The target was a rhodanese domain-containing protein from Phycisphaerales, possibly a single domain of it.

Target sequence: MNDRPALTDQGLPERYFLKEEWELTPRNVKAMLDAGEDFVLIDCRMEQEYQLVHIAGSTLHILQKIGDDLPDLVDDYADKKVVCYCHHGARSMQMTAILRDAGVPDTWAMAGGIDLWAIDIEPGMVRY

Starting minibinder sequence: MSREYREKLAEFLEVLREEAERRGPEYEEAYREFRRAGSEEEVRRLLRKYAMLLDVLSGAFYGPYPSQLVYYFVSKLERARRAAQ

This is the structural model for those sequences.
Amino acid sequence: MNDRPALTDQGLPERYFLKEEWELTPRNVKAMLDAGEDFVLIDCRMEQEYQLVHIAGSTLHILQKIGDDLPDLVDDYADKKVVCYCHHGARSMQMTAILRDAGVPDTWAMAGGIDLWAIDIEPGMVRY
Amino acid sequence: MSREYREKLAEFLEVLREEAERRGPEYEEAYREFRRAGSEEEVRRLLRKYAMLLDVLSGAFYGPYPSQLVYYFVSKLERARRAAQ
Repeated sequence: MNDRPALTDQGLPERYFLKEEWELTPRNVKAMLDAGEDFVLIDCRMEQEYQLVHIAGSTLHILQKIGDDLPDLVDDYADKKVVCYCHHGARSMQMTAILRDAGVPDTWAMAGGIDLWAIDIEPGMVRY
Repeated sequence: MSREYREKLAEFLEVLREEAERRGPEYEEAYREFRRAGSEEEVRRLLRKYAMLLDVLSGAFYGPYPSQLVYYFVSKLERARRAAQ
């Protein structure tokens, strides 16, 4: 395990600028899960990444294939809070933009992705 | 493209050029394609084409780049579309 940055009181790398209009921290998402909040957690990585490790309760919707699923996703999720994650946060930012544009306005990206989750929320989770 | 967008793209290109020197052909190809992109639509296409590569780079920096650059690009375009409606 290398590349373990010092984390702020919010659980973010010290130089990370949280985009408050678009992002939630792993600690925010953990608190939502613990509280039993009604939201959808989307893993937007590739199938192989999902099979290796994923956050319990997440549903896979691969960013690169989202066009095939999009009408059904909008029908199912238009009135729900949606949180997307990927490996480090770049793919989930794109997914967030796609879903908001398509009619799921309450869509968020989890900052730092599953890698930050494995560092701060679930130590012992496989990192790759 | 707007001046602010071009400035952010230039920052991203410098990062990508440096990583191409370290990482090899796939990153070199990505650098060349992003460098010659002539529109925001083409940049968005390239962001999706190279989504895995960009996510790897996000982990390498533990900071604003390139996940913040992706956020900048997509959020700016969304705000412009909303304002036009």

Every structure and binding outcome described here was computed, and none was measured.

## Variant 1: Y62F

Binder Y62 sat in a loop against target P5 and P13, and Y62F removed its hydroxyl. The predicted change in binding was negligible, so the starting design remained the current lead.

F62 rested on the same prolines, and binder V70 gained a contact with target M93. Either aromatic ring can stack on proline, which suggested that the hydroxyl contributed little.

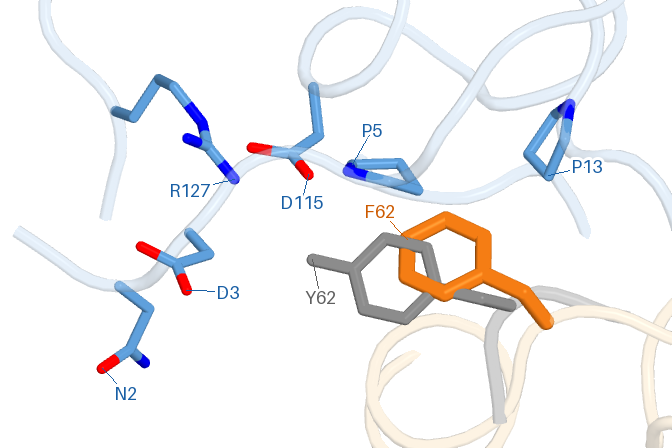
Binder Y62F with target P5, P13 and D115, showing the old side chain in gray, the new one in orange and target residues in blue. Here and below, any dashes link polar atoms that lie close in one sampled model; the discussion ignores those that don't recur across predictions.

## Variant 2: Y71R

Y71, on binder helix 4, lay against target K19, W22 and M93. Y71R exchanged its ring for a flexible, positively charged side chain. The variant was predicted to be a far poorer binder than the current lead and was dropped.

No reliable bound structure emerged. Arginine may have been a bad match for the nonpolar surfaces of target W22 and M93 and for the positive charge of K19.

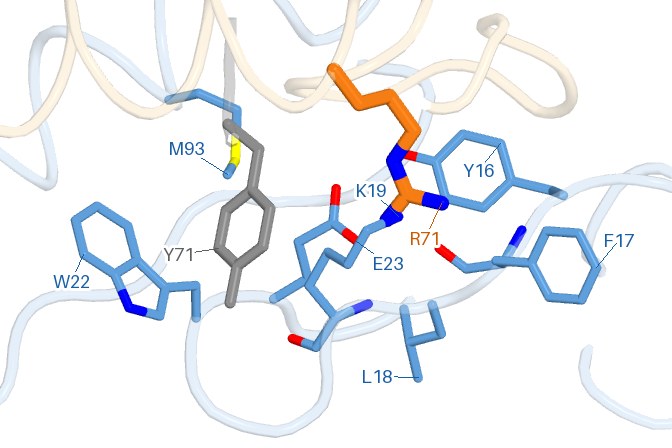
Binder Y71R with target K19, W22, E23 and M93.

## Variant 3: D55W

D55, on binder helix 3, hydrogen-bonded to the backbone of target H87, H88, G89 and A90. It also pressed against H88, A90 and R91 and formed a salt bridge with R91. The model estimated that D55W greatly diminished binding, and it was not kept.

The variant could not be placed on the target with confidence. A small carboxylate is well suited to accepting hydrogen bonds from a run of backbone amides. Tryptophan could replace neither those bonds nor the salt bridge, and was probably too large for the site.

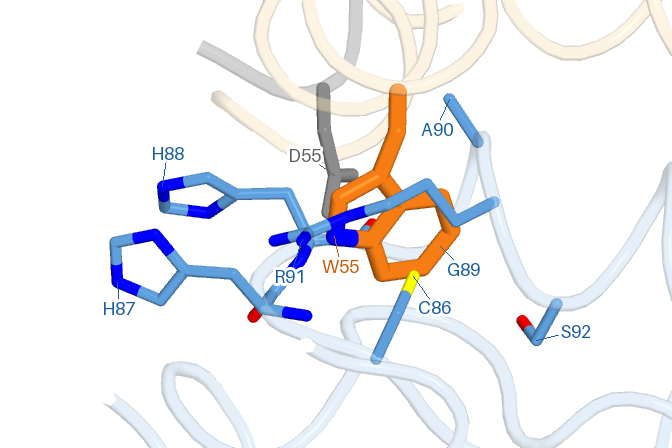
Binder D55W with the target stretch from C86 to S92.

## Variant 4: E78Q

E78, on binder helix 5, touched target W22 and R100. E78Q preserved its size but removed its charge. The computed outcome was a large loss of binding, so E78 stayed.

The bound arrangement was too uncertain to reveal new contacts. Because the shape had hardly changed, the negative charge near target R100 seemed the likeliest thing to have mattered.

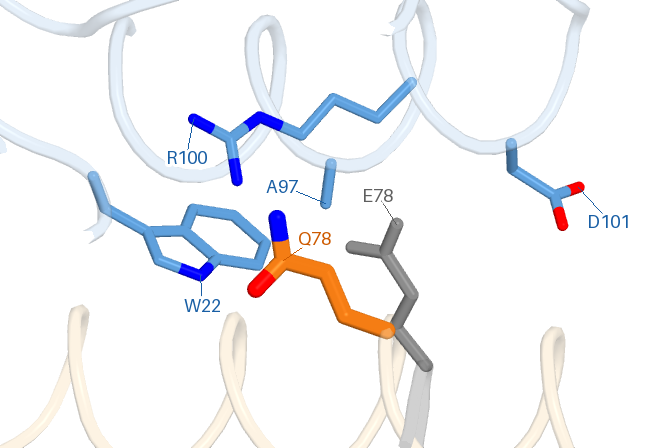
Binder E78Q with target W22, A97, R100 and D101.

## Variant 5: V56E

V56, on binder helix 3, only grazed target H88. V56E put a longer, acidic side chain there. The predicted change in binding was an increase, and this variant became the current lead.

E56 also made only glancing contact with target H88, so the contacts did not explain the gain. Glutamate suits a helix better than valine does, and may have steadied the turn carrying binder D55.

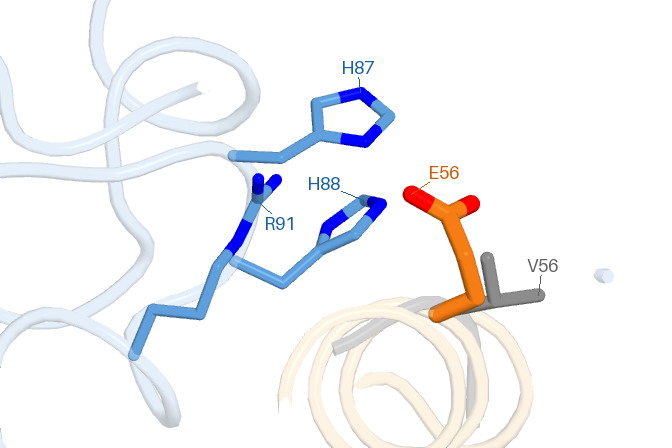
Binder V56E with target H87, H88 and R91.

## Variant 6: Y65I

Y65 lay in a binder loop and made no consistent contact with the target. With Y65I, the binder was expected to be on par with the current lead, which was retained.

I65 did not engage the target either, although binder Q68 picked up a contact with target K19. The aromatic ring at position 65 appeared dispensable.

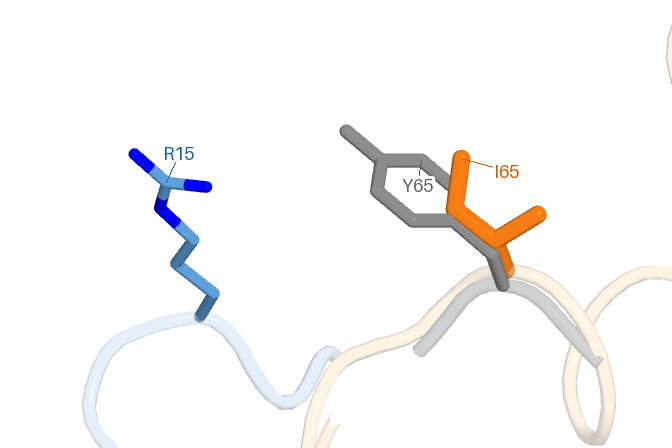
Binder Y65I with target R15.

## Variant 7: M52F

M52, on binder helix 3, leaned on target M46 and R91. M52F replaced its flexible chain with a rigid ring. The model estimated that binding was essentially unchanged, and the substitution was not adopted.

F52 still met target R91 but touched E49 in place of M46, while binder Q68 reached target F17. The new packing was apparently worth about as much as the old.

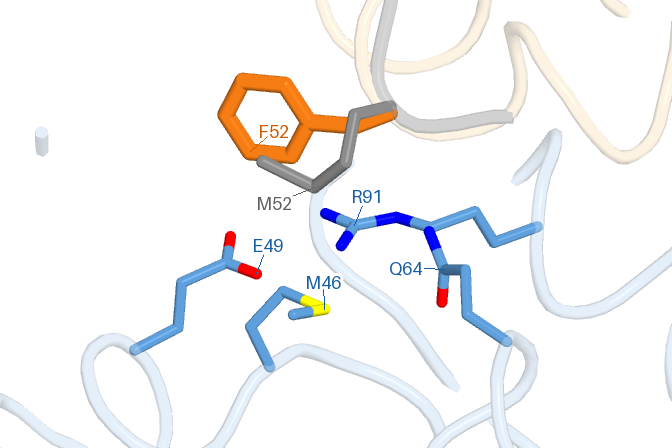
Binder M52F with target M46, E49, Q64 and R91.

## Variant 8: A51V and Y65R

A51V enlarged a residue of binder helix 3 that sat against target R91, while Y65R charged a loop position with no lasting target contact. The predicted outcome of the pair was a loss of binding, and neither was carried forward.

V51 touched target R91 and Q94, and R65 found no stable partner. Binder V74 also reached target Q94, but binder R48 lost its contact with target L63 and its backbone hydrogen bond to Q94, and binder M52 left target M46. The branched valine may have nudged helix 3 away, though neither substitution was tested alone.

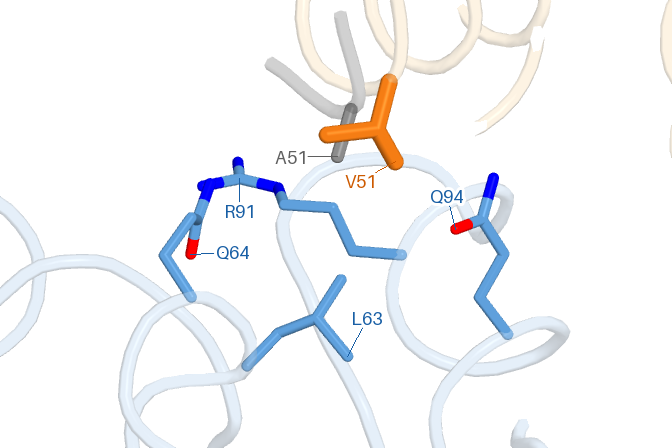
Binder A51V with target L63, Q64, R91 and Q94.

## Variant 9: M52S

M52S placed a small polar residue on binder helix 3, where methionine had contacted target M46 and R91. The computed change in binding was essentially nil, leaving the current lead in place.

S52 hydrogen-bonded to target Q64 and R91, perhaps making up for the lost packing. With methionine, phenylalanine and serine faring alike, position 52 appeared tolerant of both size and polarity.

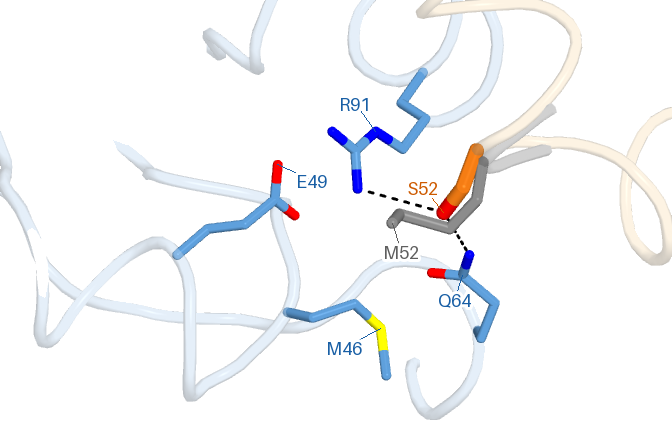
Binder M52S with target M46, E49, Q64 and R91.

## Variant 10: Y71L

Y71L put a smaller, aliphatic side chain on binder helix 4, where tyrosine had met target K19, W22 and M93. The variant was predicted to be a better binder than the current lead and replaced it, carrying V56E and Y71L.

L71 kept the same partners. Binder Q68 gained packing against target K19, binder E78 formed a salt bridge with that lysine, and binder K76 made a backbone hydrogen bond to target D101. Binder R48 lost its backbone hydrogen bond to target Q94, and binder V74 left target W22. Leucine may have let the neighboring residues settle differently while, unlike arginine, keeping this patch nonpolar.

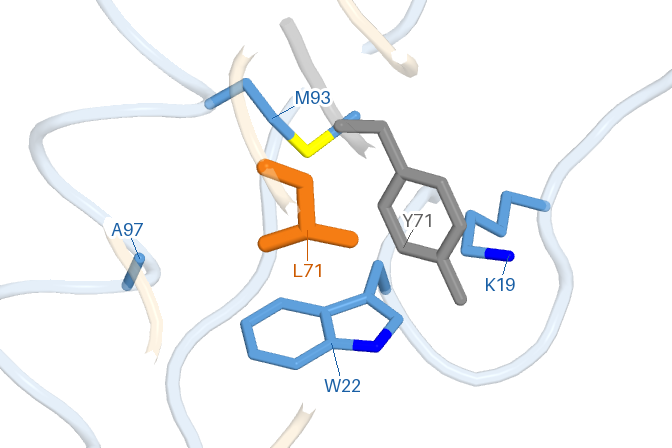
Binder Y71L with target K19, W22, M93 and A97.

## Variant 11: L69N

L69, on binder helix 4, had no persistent contact with the target. L69N made it polar. The model estimated that this sharply diminished binding, and L69 was retained.

N69 did not engage the target either, but the binder shifted. Binder Q68 moved from target K19 to Y16, and binder S67 and V70 lost their contacts with target A90 and Q94, respectively. Leucine probably supported the binder's own fold, a job for which asparagine, a weak helix former, is poorly suited.

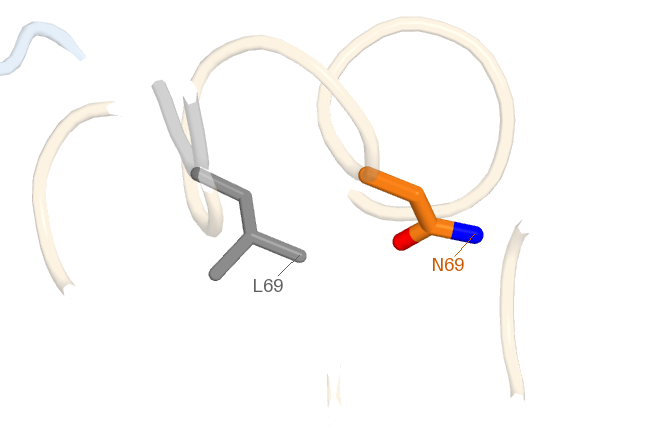
Close-up of binder L69N.

## Variant 12: Y5F

Y5, on binder helix 1, made no regular contact with the target, and Y5F removed only its hydroxyl. The modelled outcome was a loss of binding, so the variant was set aside.

F5 likewise stayed out of the interface. Binder R81 gained a salt bridge with target D101, but binder S67, V70 and K76 lost their respective contacts with target A90, Q94 and D101. The effect seemed indirect, possibly arising from how the binder's helices packed together.

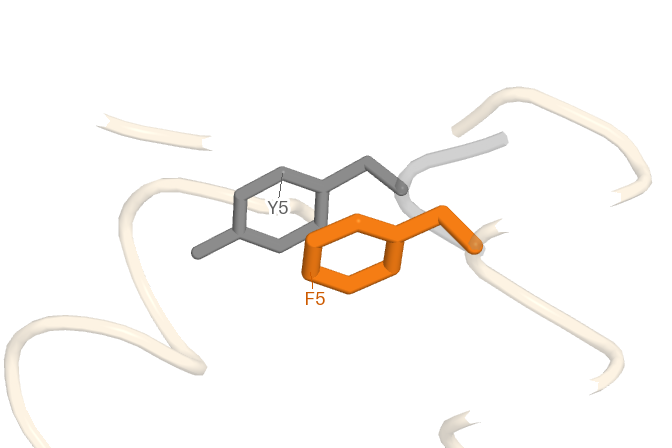
Close-up of binder Y5F.

## Variant 13: Y62K and L77K

Binder loop residue Y62 now lay against target N2, P5 and P13 and hydrogen-bonded to D115. L77, on binder helix 5, touched target R100 and made a backbone hydrogen bond to D101. For Y62K and L77K together, the predicted change in binding was an increase, and both joined V56E and Y71L in the current lead.

K62 had no lasting target contact, and K77 merely brushed target R100 and D101. Contacts were lost, so they did not account for the improvement. Lysine may have suited these positions by facing solvent, but neither substitution could be credited individually.

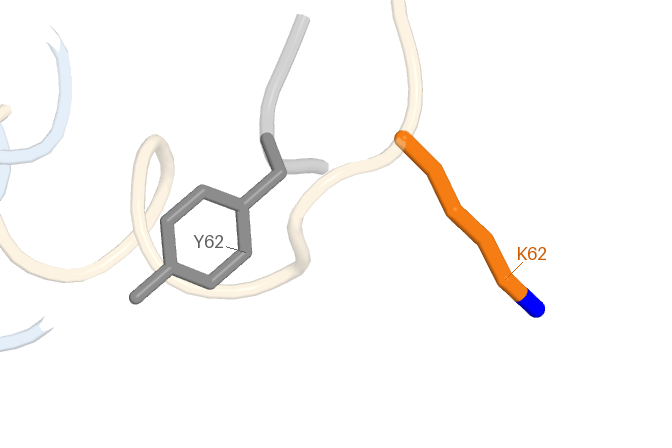
Close-up of binder Y62K.

## Variant 14: L47Q and Q68L

L47, on binder helix 3, made a backbone hydrogen bond to target Q94. Q68, on binder helix 4, lay against target K19 and hydrogen-bonded to target E23 and the backbone of F17. With L47Q and Q68L, the design was expected to bind far more weakly than the current lead, and both were discarded.

Q47 kept the backbone bond, but L68 lost its hold and the binder moved. Binder L71 parted from target W22, and binder V74 from target Q94 and A97. Leucine's side chain cannot form hydrogen bonds, which made Q68L a plausible cause, although L47Q might also have disturbed the fold.

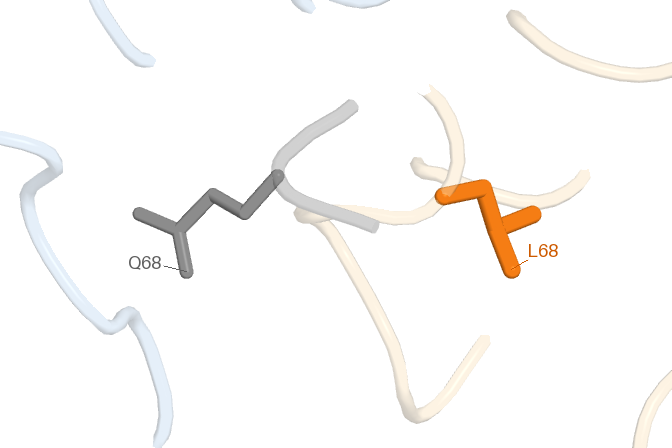
Close-up of binder Q68L.

## Variant 15: S75E

S75, in the loop after binder helix 4, rested on target W22. S75E lengthened it and added a negative charge. The model estimated a steep fall in binding, so serine stayed.

E75 scarcely reached target W22. Binder V74 gained contact with that tryptophan and binder K77 formed a salt bridge with target D101, but binder Q68 lost target K19 and E23, and binder R48 lost target Q64. Glutamate may have been too large for this spot, or repelled by the nearby target E21.

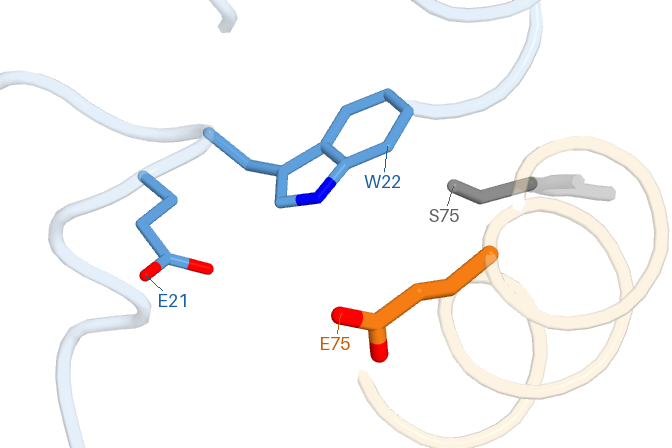
Binder S75E with target E21 and W22.

## Variant 16: D55V and S75M

D55V replaced the aspartate on binder helix 3 that bonded to the target backbone from H87 to A90 and paired with R91. S75M enlarged the binder loop residue against target W22. The predicted outcome was a large loss of binding, and the current lead was unchanged.

No dependable complex was obtained. As with D55W, removing the carboxylate offered a likely explanation, but the effect of S75M could not be separated from it.

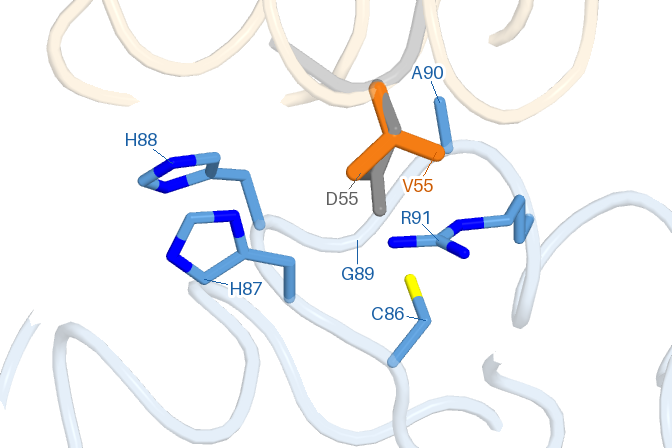
Binder D55V with the target stretch from C86 to R91.

## Variant 17: A60P

A60, toward the end of binder helix 3, had no sustained target contact. For A60P, the computed change in binding was a decrease, and the substitution was not kept.

P60 made new contacts with target P5 and P13. Proline lacks the amide hydrogen used in helical hydrogen bonds, so distortion of the helix end may have outweighed the added packing.

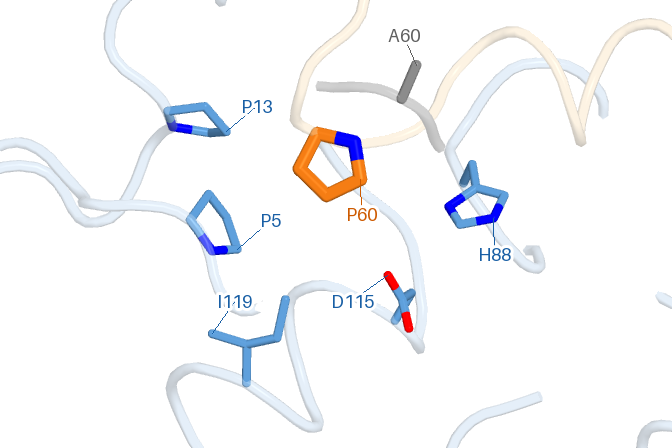
Binder A60P with target P5, P13, H88 and D115.

## What the predictions favored

The best design was variant 13, carrying V56E, Y62K, Y71L and L77K. It was predicted to bind far better than the starting design, with a confidently modelled interface.

Final sequence: MSREYREKLAEFLEVLREEAERRGPEYEEAYREFRRAGSEEEVRRLLRKYAMLLDELSGAFKGPYPSQLVLYFVSKKERARRAAQ

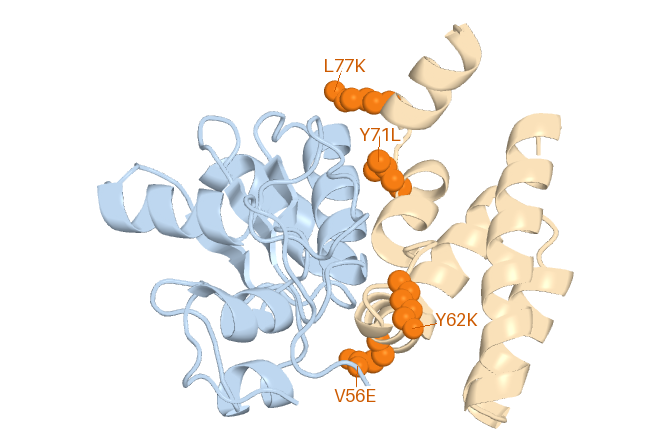
The final complex, with the target in pale blue, the binder in pale orange and the substituted side chains as orange spheres.

Binder helices 3 and 4 carried most of the interface. On helix 3, the predictions favored aspartate at position 55, small and acidic enough to engage both the target backbone from H87 to A90 and the charge of R91. They also favored glutamate at 56, which in the final model hydrogen-bonded to target H87 despite lying near the like charge of target E49. Alanine was the safer choice at 51, whereas 52 accepted varied side chains.

On helix 4, the predictions preferred a medium-sized nonpolar residue, leucine, at 71 against target K19, W22 and M93. Binder S67, V70 and V74 extended the packing across target A90, Q94 and A97. A hydrogen-bonding glutamine at 68 also appeared valuable, though it was only changed as part of a pair. Beyond these helices, the predictions favored a small serine at 75 and, jointly, lysines at 62 and 77.

The predictions argued against replacing binder D55, placing arginine at 71 or placing glutamate at 75. Neutralizing binder E78 was also very costly in the starting design, although that residue was not among the final contacts. Finally, they favored keeping binder Y5, A60 and L69, which made no steady contact with the target but probably held the binding surface in shape.